The target is a bacterial protein containing an Activator of Hsp90 ATPase homologue 1/2-like C-terminal domain. The site spans strands, a helical stretch and nearby loops, and mixes aromatic side chains with polar and charged ones.

Target sequence: MSPQAIKVETIIAAPIEKVWQAYTTPEDIVQWNAASDDWHTPSATVDLREGGIFSSRMEAKDGSMGFDFAGTYTRIETNRLIEYEFGGRHARIEFTPATEGVRVRVTFDPEAENSIEMQRGGWQAILDNFKHHVEANTAG

The binder is a nanobody, which starts as: QLQLVESGGGLVQAGGSLRLSCTASGSTFIIGWFRQGPGKEREFVAYIVTFVDSTYYADSVKGRFTISRDNAKNTLYLQMNSLKSEDTAVYYCAAIPSVATKDLVWGKGTRVTVSS

The predicted pose of the binder on its target:
């Protein structure tokens, strides 16, 4: 993990098992994994084990452009921690109990091209979508 | 207000090579090259996704074209080798400034003519 790693976080009002399931299940990932309404994730795969590969296909909704977000899990501790590498960079997702739910903290290595603030904003936007998805599907 | 300025277009014989450049005035989420041939719709040629540091090529140019960046100059390049007459087009630099939108910002374009 780079000493310049960027952190984003949120608190999700849901049981930790629901938060974990939504983060790791392809059927959920395709619903939340986009930074804005102009983008969507039409497919995702997850092999949730150390050395397992995940991949999400991310596309503009008008079909004009797309890319794959893929990586390899390096550490998994159910309901607590996910670490993975992607393109020579590393990310860590921490799930910790909080008074009003679950704190989800994402720490990732920056890419060299864009400003720290632009990168933080993008990752935070996806995390906010994740919070919205989980909370909308936990009512009841 | 992202601005993109292309250069490097011209006339070249089939089988030849040409390098296009595009200077960007700010940050980009996706940056790449598109082209529009005579009487055809605009199509992507190649682009870089900065978020995952990956490159994508249209099937028609794979193995012949190489996209790259010089971060110090904020400049995108397209190295075009083994050019064919069907590569004749106006080539556009285009970019999506951030993850908040899919709207492309376009350069003015640079013309490439491949003579047989």
């Amino acid at each position: 993990m780079s000493p310049q790693a960027i952190k984003v976080e949120t608190i999700i009002a849901a049981p930790i098992e629901k938060v974990w399931q939504a983060y790791t299940t392809p059927e959920d990932i395709v619903q939340w994994n986009a930074a804005s309404d102009d983008w969507h994730t039409p497919s995702a795969t997850v092999d949730l084990r150390e050395g397992g590969i995940f991949s999400s296909r991310m596309e503009a909704k008008d079909g004009s452009m797309g890319f794959d977000f893929a990586g390899t899990y390096t550490r998994i501790e159910t309901n607590r921690l996910i670490e993975y590498e992607f393109g020579g960079r590393h990310a860590r997702i921490e799930f910790t109990p909080a008074t009003e739910g679950v704190r989800v903290r994402v720490t990732f290595d920056p890419e060299a091209e864009n400003s720290i603030e632009m990168q933080r904003g993008g990752w935070q936007a996806i995390l906010d979508n994740f919070k919205h998805h989980v909370e909308a599907n936990t009512a009841g | 207000q992202l601005q993109l300025v292309e250069s490097g277009g011209g006339l070249v014989q089939a089988g030849g090579s040409l390098r296009l450049s595009c200077t960007a005035s700010g940050s980009t989420f996706i940056i790449g090259w598109f082209r529009q041939g005579p009487g055809k719709e605009r199509e992507f040629v190649a682009y870089i996704v900065t978020f995952v540091d990956s490159t994508y090529y249209a099937d028609s140019v794979k193995g012949r074209f190489t996209i790259s960046r010089d971060n110090a100059k904020n400049t995108l390049y397209l190295q075009m080798n083994s050019l064919k007459s069907e590569d004749t087009a106006v080539y556009y630099c285009a970019a999506i400034p951030s993850v908040a939108t899919k709207d492309l910002v376009w350069g003015k374009g640079t013309r490439v003519t491949v003579s047989s």

Everything said here about structures and binding comes from computation, not from experiment. Residues are numbered sequentially along each chain, not by an antibody scheme.

## Round 1: Ser27

What happens when binder serine 27 goes to glycine? Predicted binding stays about the same, and the start remains the running best. Ser27 rests against the target's Asn114 and hydrogen-bonds to it, while glycine only grazes target Asn114 and Met118. That hydrogen bond seems worth little here, perhaps because water can replace it.

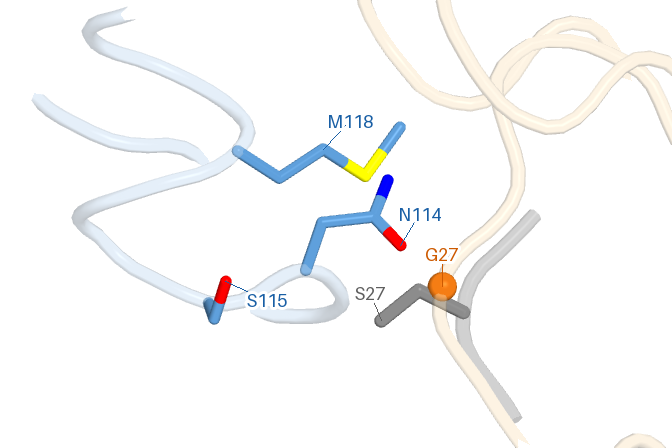
Serine 27 to glycine, with the old residue in gray, the new in orange, and target Asn114, Ser115 and Met118 in blue. The close-ups each come from a single predicted structure, whose polar contacts are dashed; the text goes by what most predictions agree on, which may be fewer bonds.

## Round 2: Thr50 and Ala100

What about mutating the binder's threonine 50 to tryptophan and alanine 100 to leucine together? The pair is predicted to boost binding and enters the running best. Thr50's hydrogen bond to target Asn114 gives way to a broad ring lying against target Glu113. Ala100 hardly reaches the target, whereas Leu100 makes a backbone hydrogen bond to its Ser36. Binder Ser27 loses its packing against Asn114. Either mutation, or both, could supply the gain.

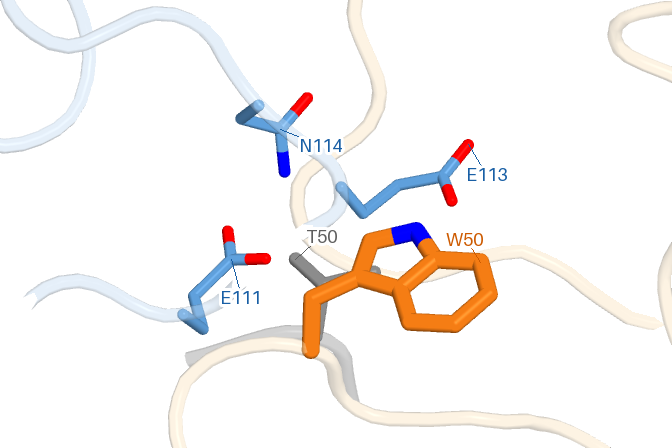
Threonine 50 to tryptophan, beside target Glu111, Glu113 and Asn114.

## Round 3: Phe29 and Pro97

How does the binder take phenylalanine 29 to glutamine along with proline 97 to alanine? This is predicted to diminish binding sharply, and neither is kept. Phe29 sits against target Trp39 and Phe67, while Pro97 just brushes target Met118. The variant cannot be placed reliably on the target. Losing aromatic packing is a plausible cause, but so is losing proline's restraint on the loop.

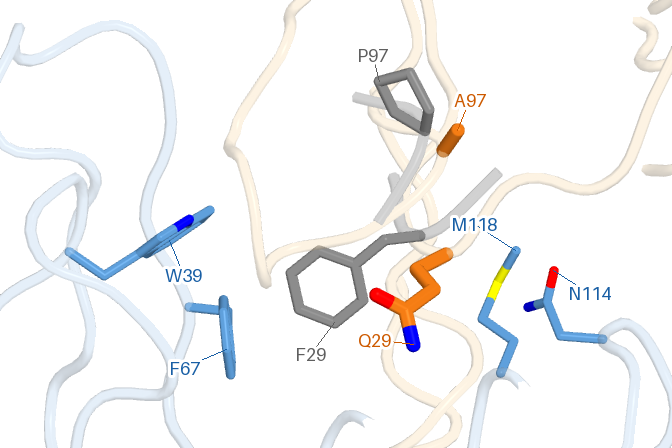
Phenylalanine 29 to glutamine and proline 97 to alanine, with target Trp39, Phe67, Asn114 and Met118.

## Round 4: Val49

What would you expect from binder valine 49 to tyrosine? It is predicted to diminish binding greatly, so valine stays. Val49 presses on target Phe67, and with tyrosine no trustworthy bound arrangement emerges. The likely inference is that a space suited to a compact side chain cannot take a large ring.

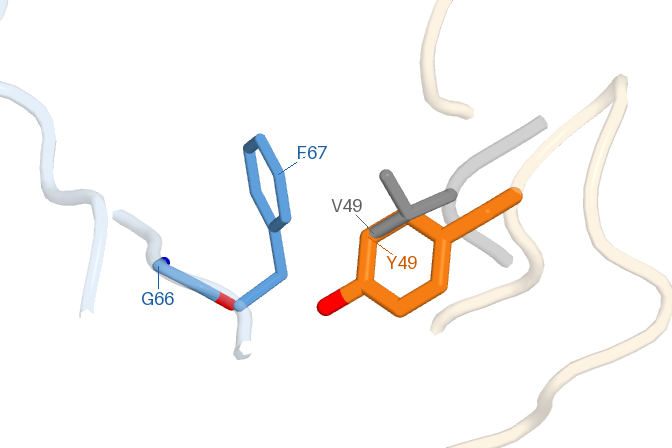
Valine 49 to tyrosine, laid onto the earlier design's pose near target Gly66 and Phe67.

## Round 5: Thr28

And binder threonine 28 to alanine? This mutation is predicted to boost binding and is carried forward. Both residues hydrogen-bond to target Asn114 through the backbone, which needs no particular side chain. Next door, binder Ser27 gains a hydrogen bond to the backbone of target Glu113 and regains its packing against Asn114. The smaller residue may let the loop settle closer.

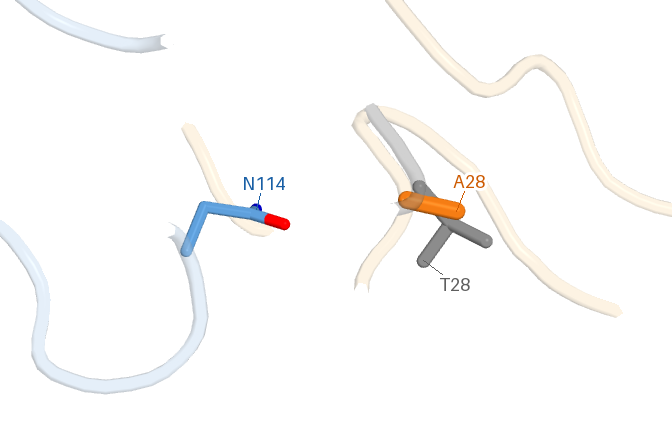
Threonine 28 to alanine, next to target Asn114.

## Round 6: Val99

Which way does binder valine 99 to methionine move things? Methionine is predicted to boost binding, giving a new running best. At this stage Val99 lies against target Ala35, and the longer, flexible methionine reaches Gly122 in the target's helix too. Glycine has no side chain, so it plausibly leaves a hollow to fill. Elsewhere, binder Leu100 comes to rest on Ala35, and binder Ser27 and Thr101 gain hydrogen bonds to target Asn114 and Trp39, respectively.

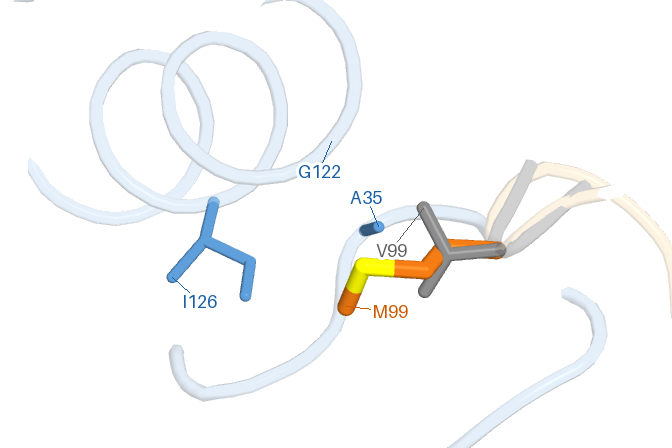
Valine 99 to methionine, among target Ala35, Gly122 and Ile126.

## Round 7: Met99 and Thr101

What follows from the binder's methionine 99 to phenylalanine plus threonine 101 to serine? Together they are predicted to diminish binding steeply, and the running best stands. Phe99 keeps methionine's contacts and adds target Met58, Phe67 and Ile126. Ser101 lacks threonine's backbone hydrogen bond to target Trp39, and binder Ser27 loses its bond to target Asn114. More contact need not mean a better fit. The rigid ring may displace the loop, or serine may loosen it, and this round cannot separate the two.

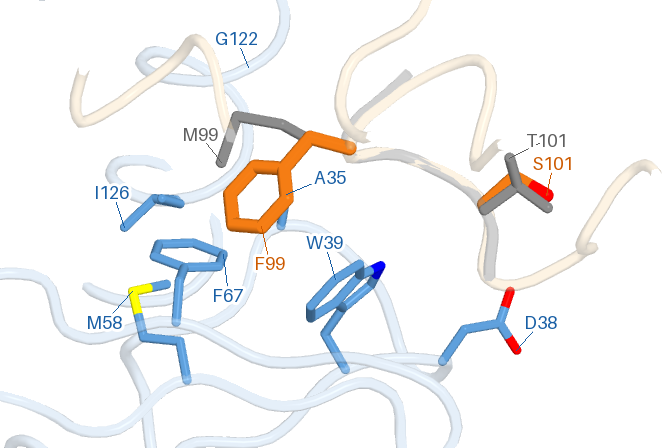
Methionine 99 to phenylalanine and threonine 101 to serine, with target Ala35, Trp39, Met58, Phe67, Gly122 and Ile126.

## Round 8: Thr101

How does binder threonine 101 to glutamate fare? It is predicted to diminish binding and is dropped. The backbone hydrogen bond to target Trp39 survives, but binder Lys102 loses its backbone bond to target Asp38 and its packing against target Asp62. Binder Ser27 also loses its bond to target Asn114. A negative charge probably sits poorly near these acidic loops.

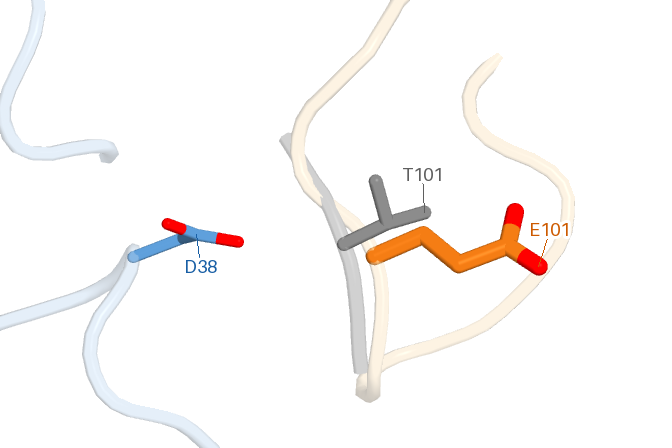
Threonine 101 to glutamate, near target Asp38.

## Round 9: Tyr56

What does binder tyrosine 56 to phenylalanine do? Removing the hydroxyl is predicted to diminish binding, so tyrosine remains. The ring still leans on target Phe67, but the hydrogen bond to the backbone of target Asp68 is gone. Since the residues differ only by that hydroxyl, the bond is the likely reason.

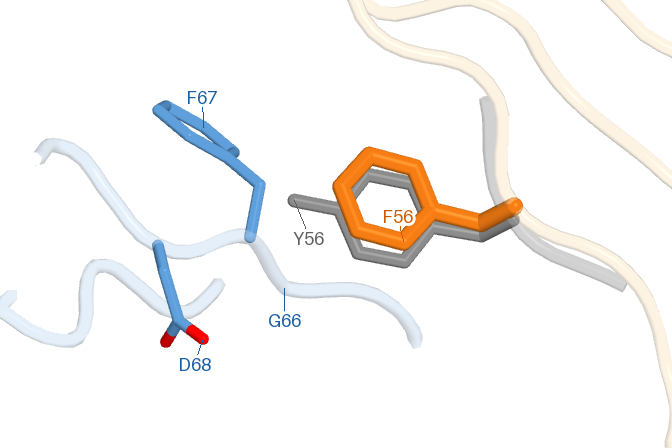
Tyrosine 56 to phenylalanine, beside target Gly66, Phe67 and Asp68.

## Round 10: Tyr47

Where would you place binder tyrosine 47 to histidine? It falls far below the running best, being predicted to diminish binding severely, and is set aside. Both residues contact target Met65 and hydrogen-bond to the backbone of target Gly66. Binder Leu104 gains contact with Met65, while binder Ser27 loses its bond to target Asn114. These small shifts do not explain so large a loss.

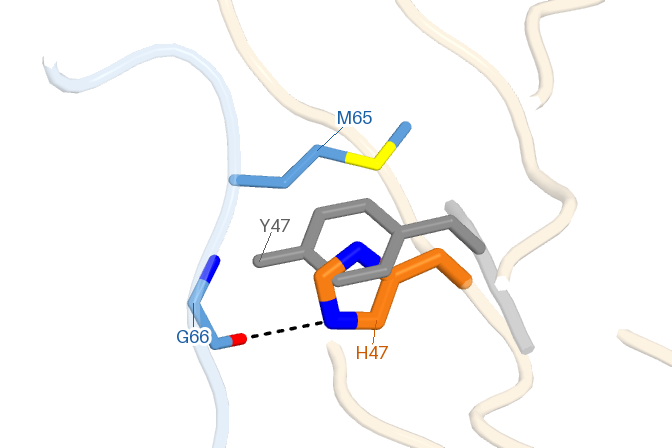
Tyrosine 47 to histidine, with target Met65 and Gly66.

## Round 11: Met99

What if the binder's methionine 99 goes to asparagine? The mutation is predicted to diminish binding heavily, and methionine stays. Met99 nestles against target Ala35 and Gly122, whereas the variant's position on the target is too uncertain to read contacts from. A short polar amide is presumably a poor substitute where valine and methionine offer nonpolar surface.

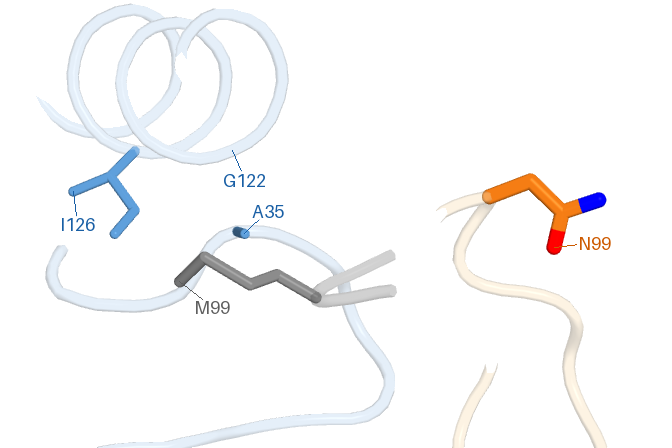
Methionine 99 to asparagine, laid onto the earlier design's pose near target Ala35, Gly122 and Ile126.

## Round 12: Ile30

What comes of binder isoleucine 30 to valine? Valine is predicted to diminish binding and is not kept. Ile30 spans target Trp39 and Met65, but valine, one carbon smaller, holds only Met65. The extra reach appears to matter.

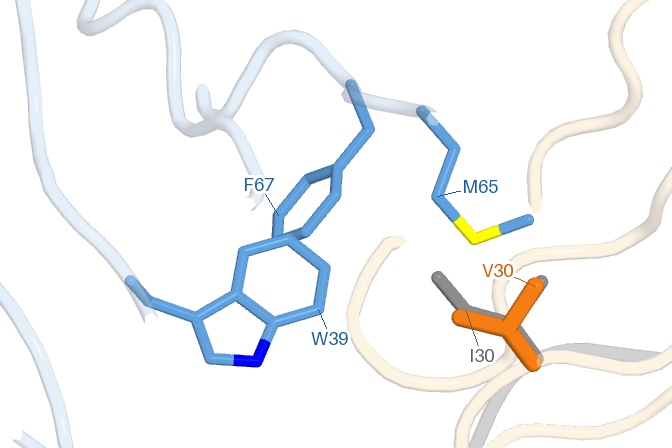
Isoleucine 30 to valine, among target Trp39, Met65 and Phe67.

## Round 13: Phe51

How about binder phenylalanine 51 to tyrosine? It is predicted to leave binding essentially unchanged, and the running best keeps phenylalanine. Either ring sits among target Phe67, Phe69 and Trp123, with a backbone hydrogen bond to target Arg89. The variant adds a salt bridge from binder Asp53 to Arg89, to no evident benefit. The shared ring seems to do the work.

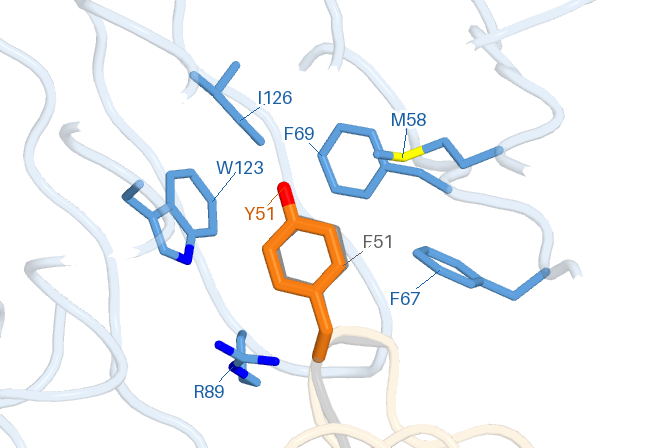
Phenylalanine 51 to tyrosine, with target Phe67, Phe69, Arg89 and Trp123.

## Round 14: Tyr56

What is your guess for binder tyrosine 56 to arginine? Arginine is predicted to diminish binding, so the running best is unaltered. The packing against target Phe67 and the hydrogen bond to target Asp68's backbone both vanish. The new positive charge also lands near the target's Arg57, which probably repels it.

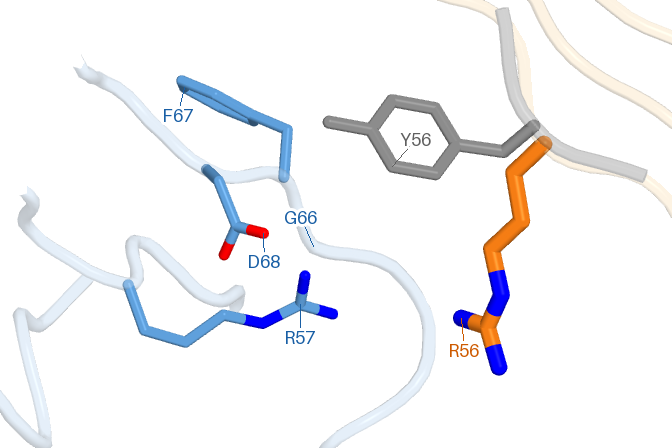
Tyrosine 56 to arginine, near target Arg57, Gly66, Phe67 and Asp68.

## Round 15: Trp50 and Thr101

What results from the binder's tryptophan 50 to isoleucine with threonine 101 to serine? The combination is predicted to diminish binding by a wide margin and is discarded. Trp50 by now covers target Glu111 and Glu113, while isoleucine reaches only Glu113. Ser101 loses the backbone hydrogen bond to target Trp39, and binder Lys102 loses its own to target Asp38, though binder Leu104 gains contact with target Met65. Serine 101 is suspect, as in round 7, but it is never tested alone.

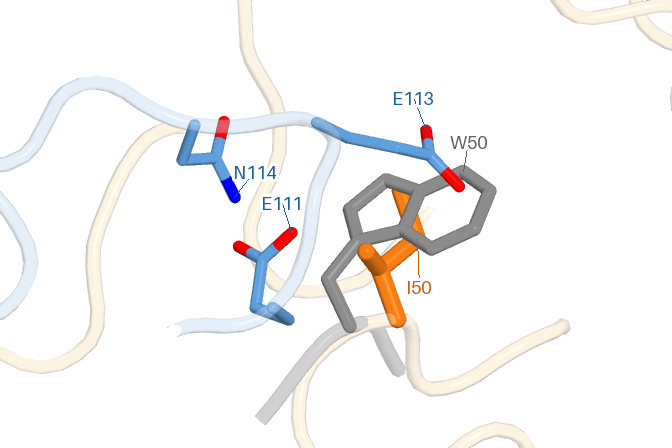
Tryptophan 50 to isoleucine, beside target Glu111, Glu113 and Asn114.

## The overall best

The best design is that of round 6, carrying threonine 28 to alanine, threonine 50 to tryptophan, valine 99 to methionine and alanine 100 to leucine. Together, these are predicted to boost binding greatly over the start, and the interface is modelled with confidence.

Final sequence: QLQLVESGGGLVQAGGSLRLSCTASGSAFIIGWFRQGPGKEREFVAYIVWFVDSTYYADSVKGRFTISRDNAKNTLYLQMNSLKSEDTAVYYCAAIPSMLTKDLVWGKGTRVTVSS

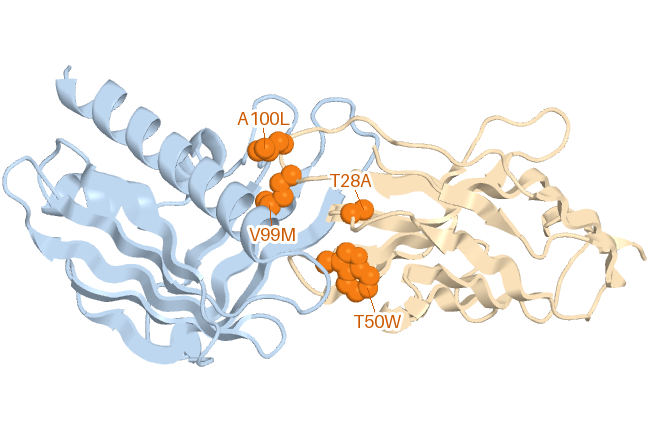
The whole final complex, with the target pale blue, the binder pale orange and the side chains that differ from the start as orange spheres.

So what does this target want from a binder? The predictions favor well-fitted nonpolar side chains over its Trp39, Met65, Phe67, Phe69 and Trp123. On the binder, that means isoleucine at 30, compact valine at 49, an aromatic ring at 51 and probably phenylalanine at 29. They favor tyrosine at 47 and 56, each combining packing with a hydrogen bond to the target's backbone.

Around that core, they favor small alanine at binder position 28, flexible methionine at 99, and Trp50 with Leu100 as a pair. Binder Thr101 and Lys102 hold the target's loops through backbone hydrogen bonds, with Lys102 adding a salt bridge to target Asp62.

They disfavor a bulky ring at binder position 49, a shorter chain at 30, histidine at 47, a short polar residue at 99, and charges at 56 or 101 that match those of nearby target residues.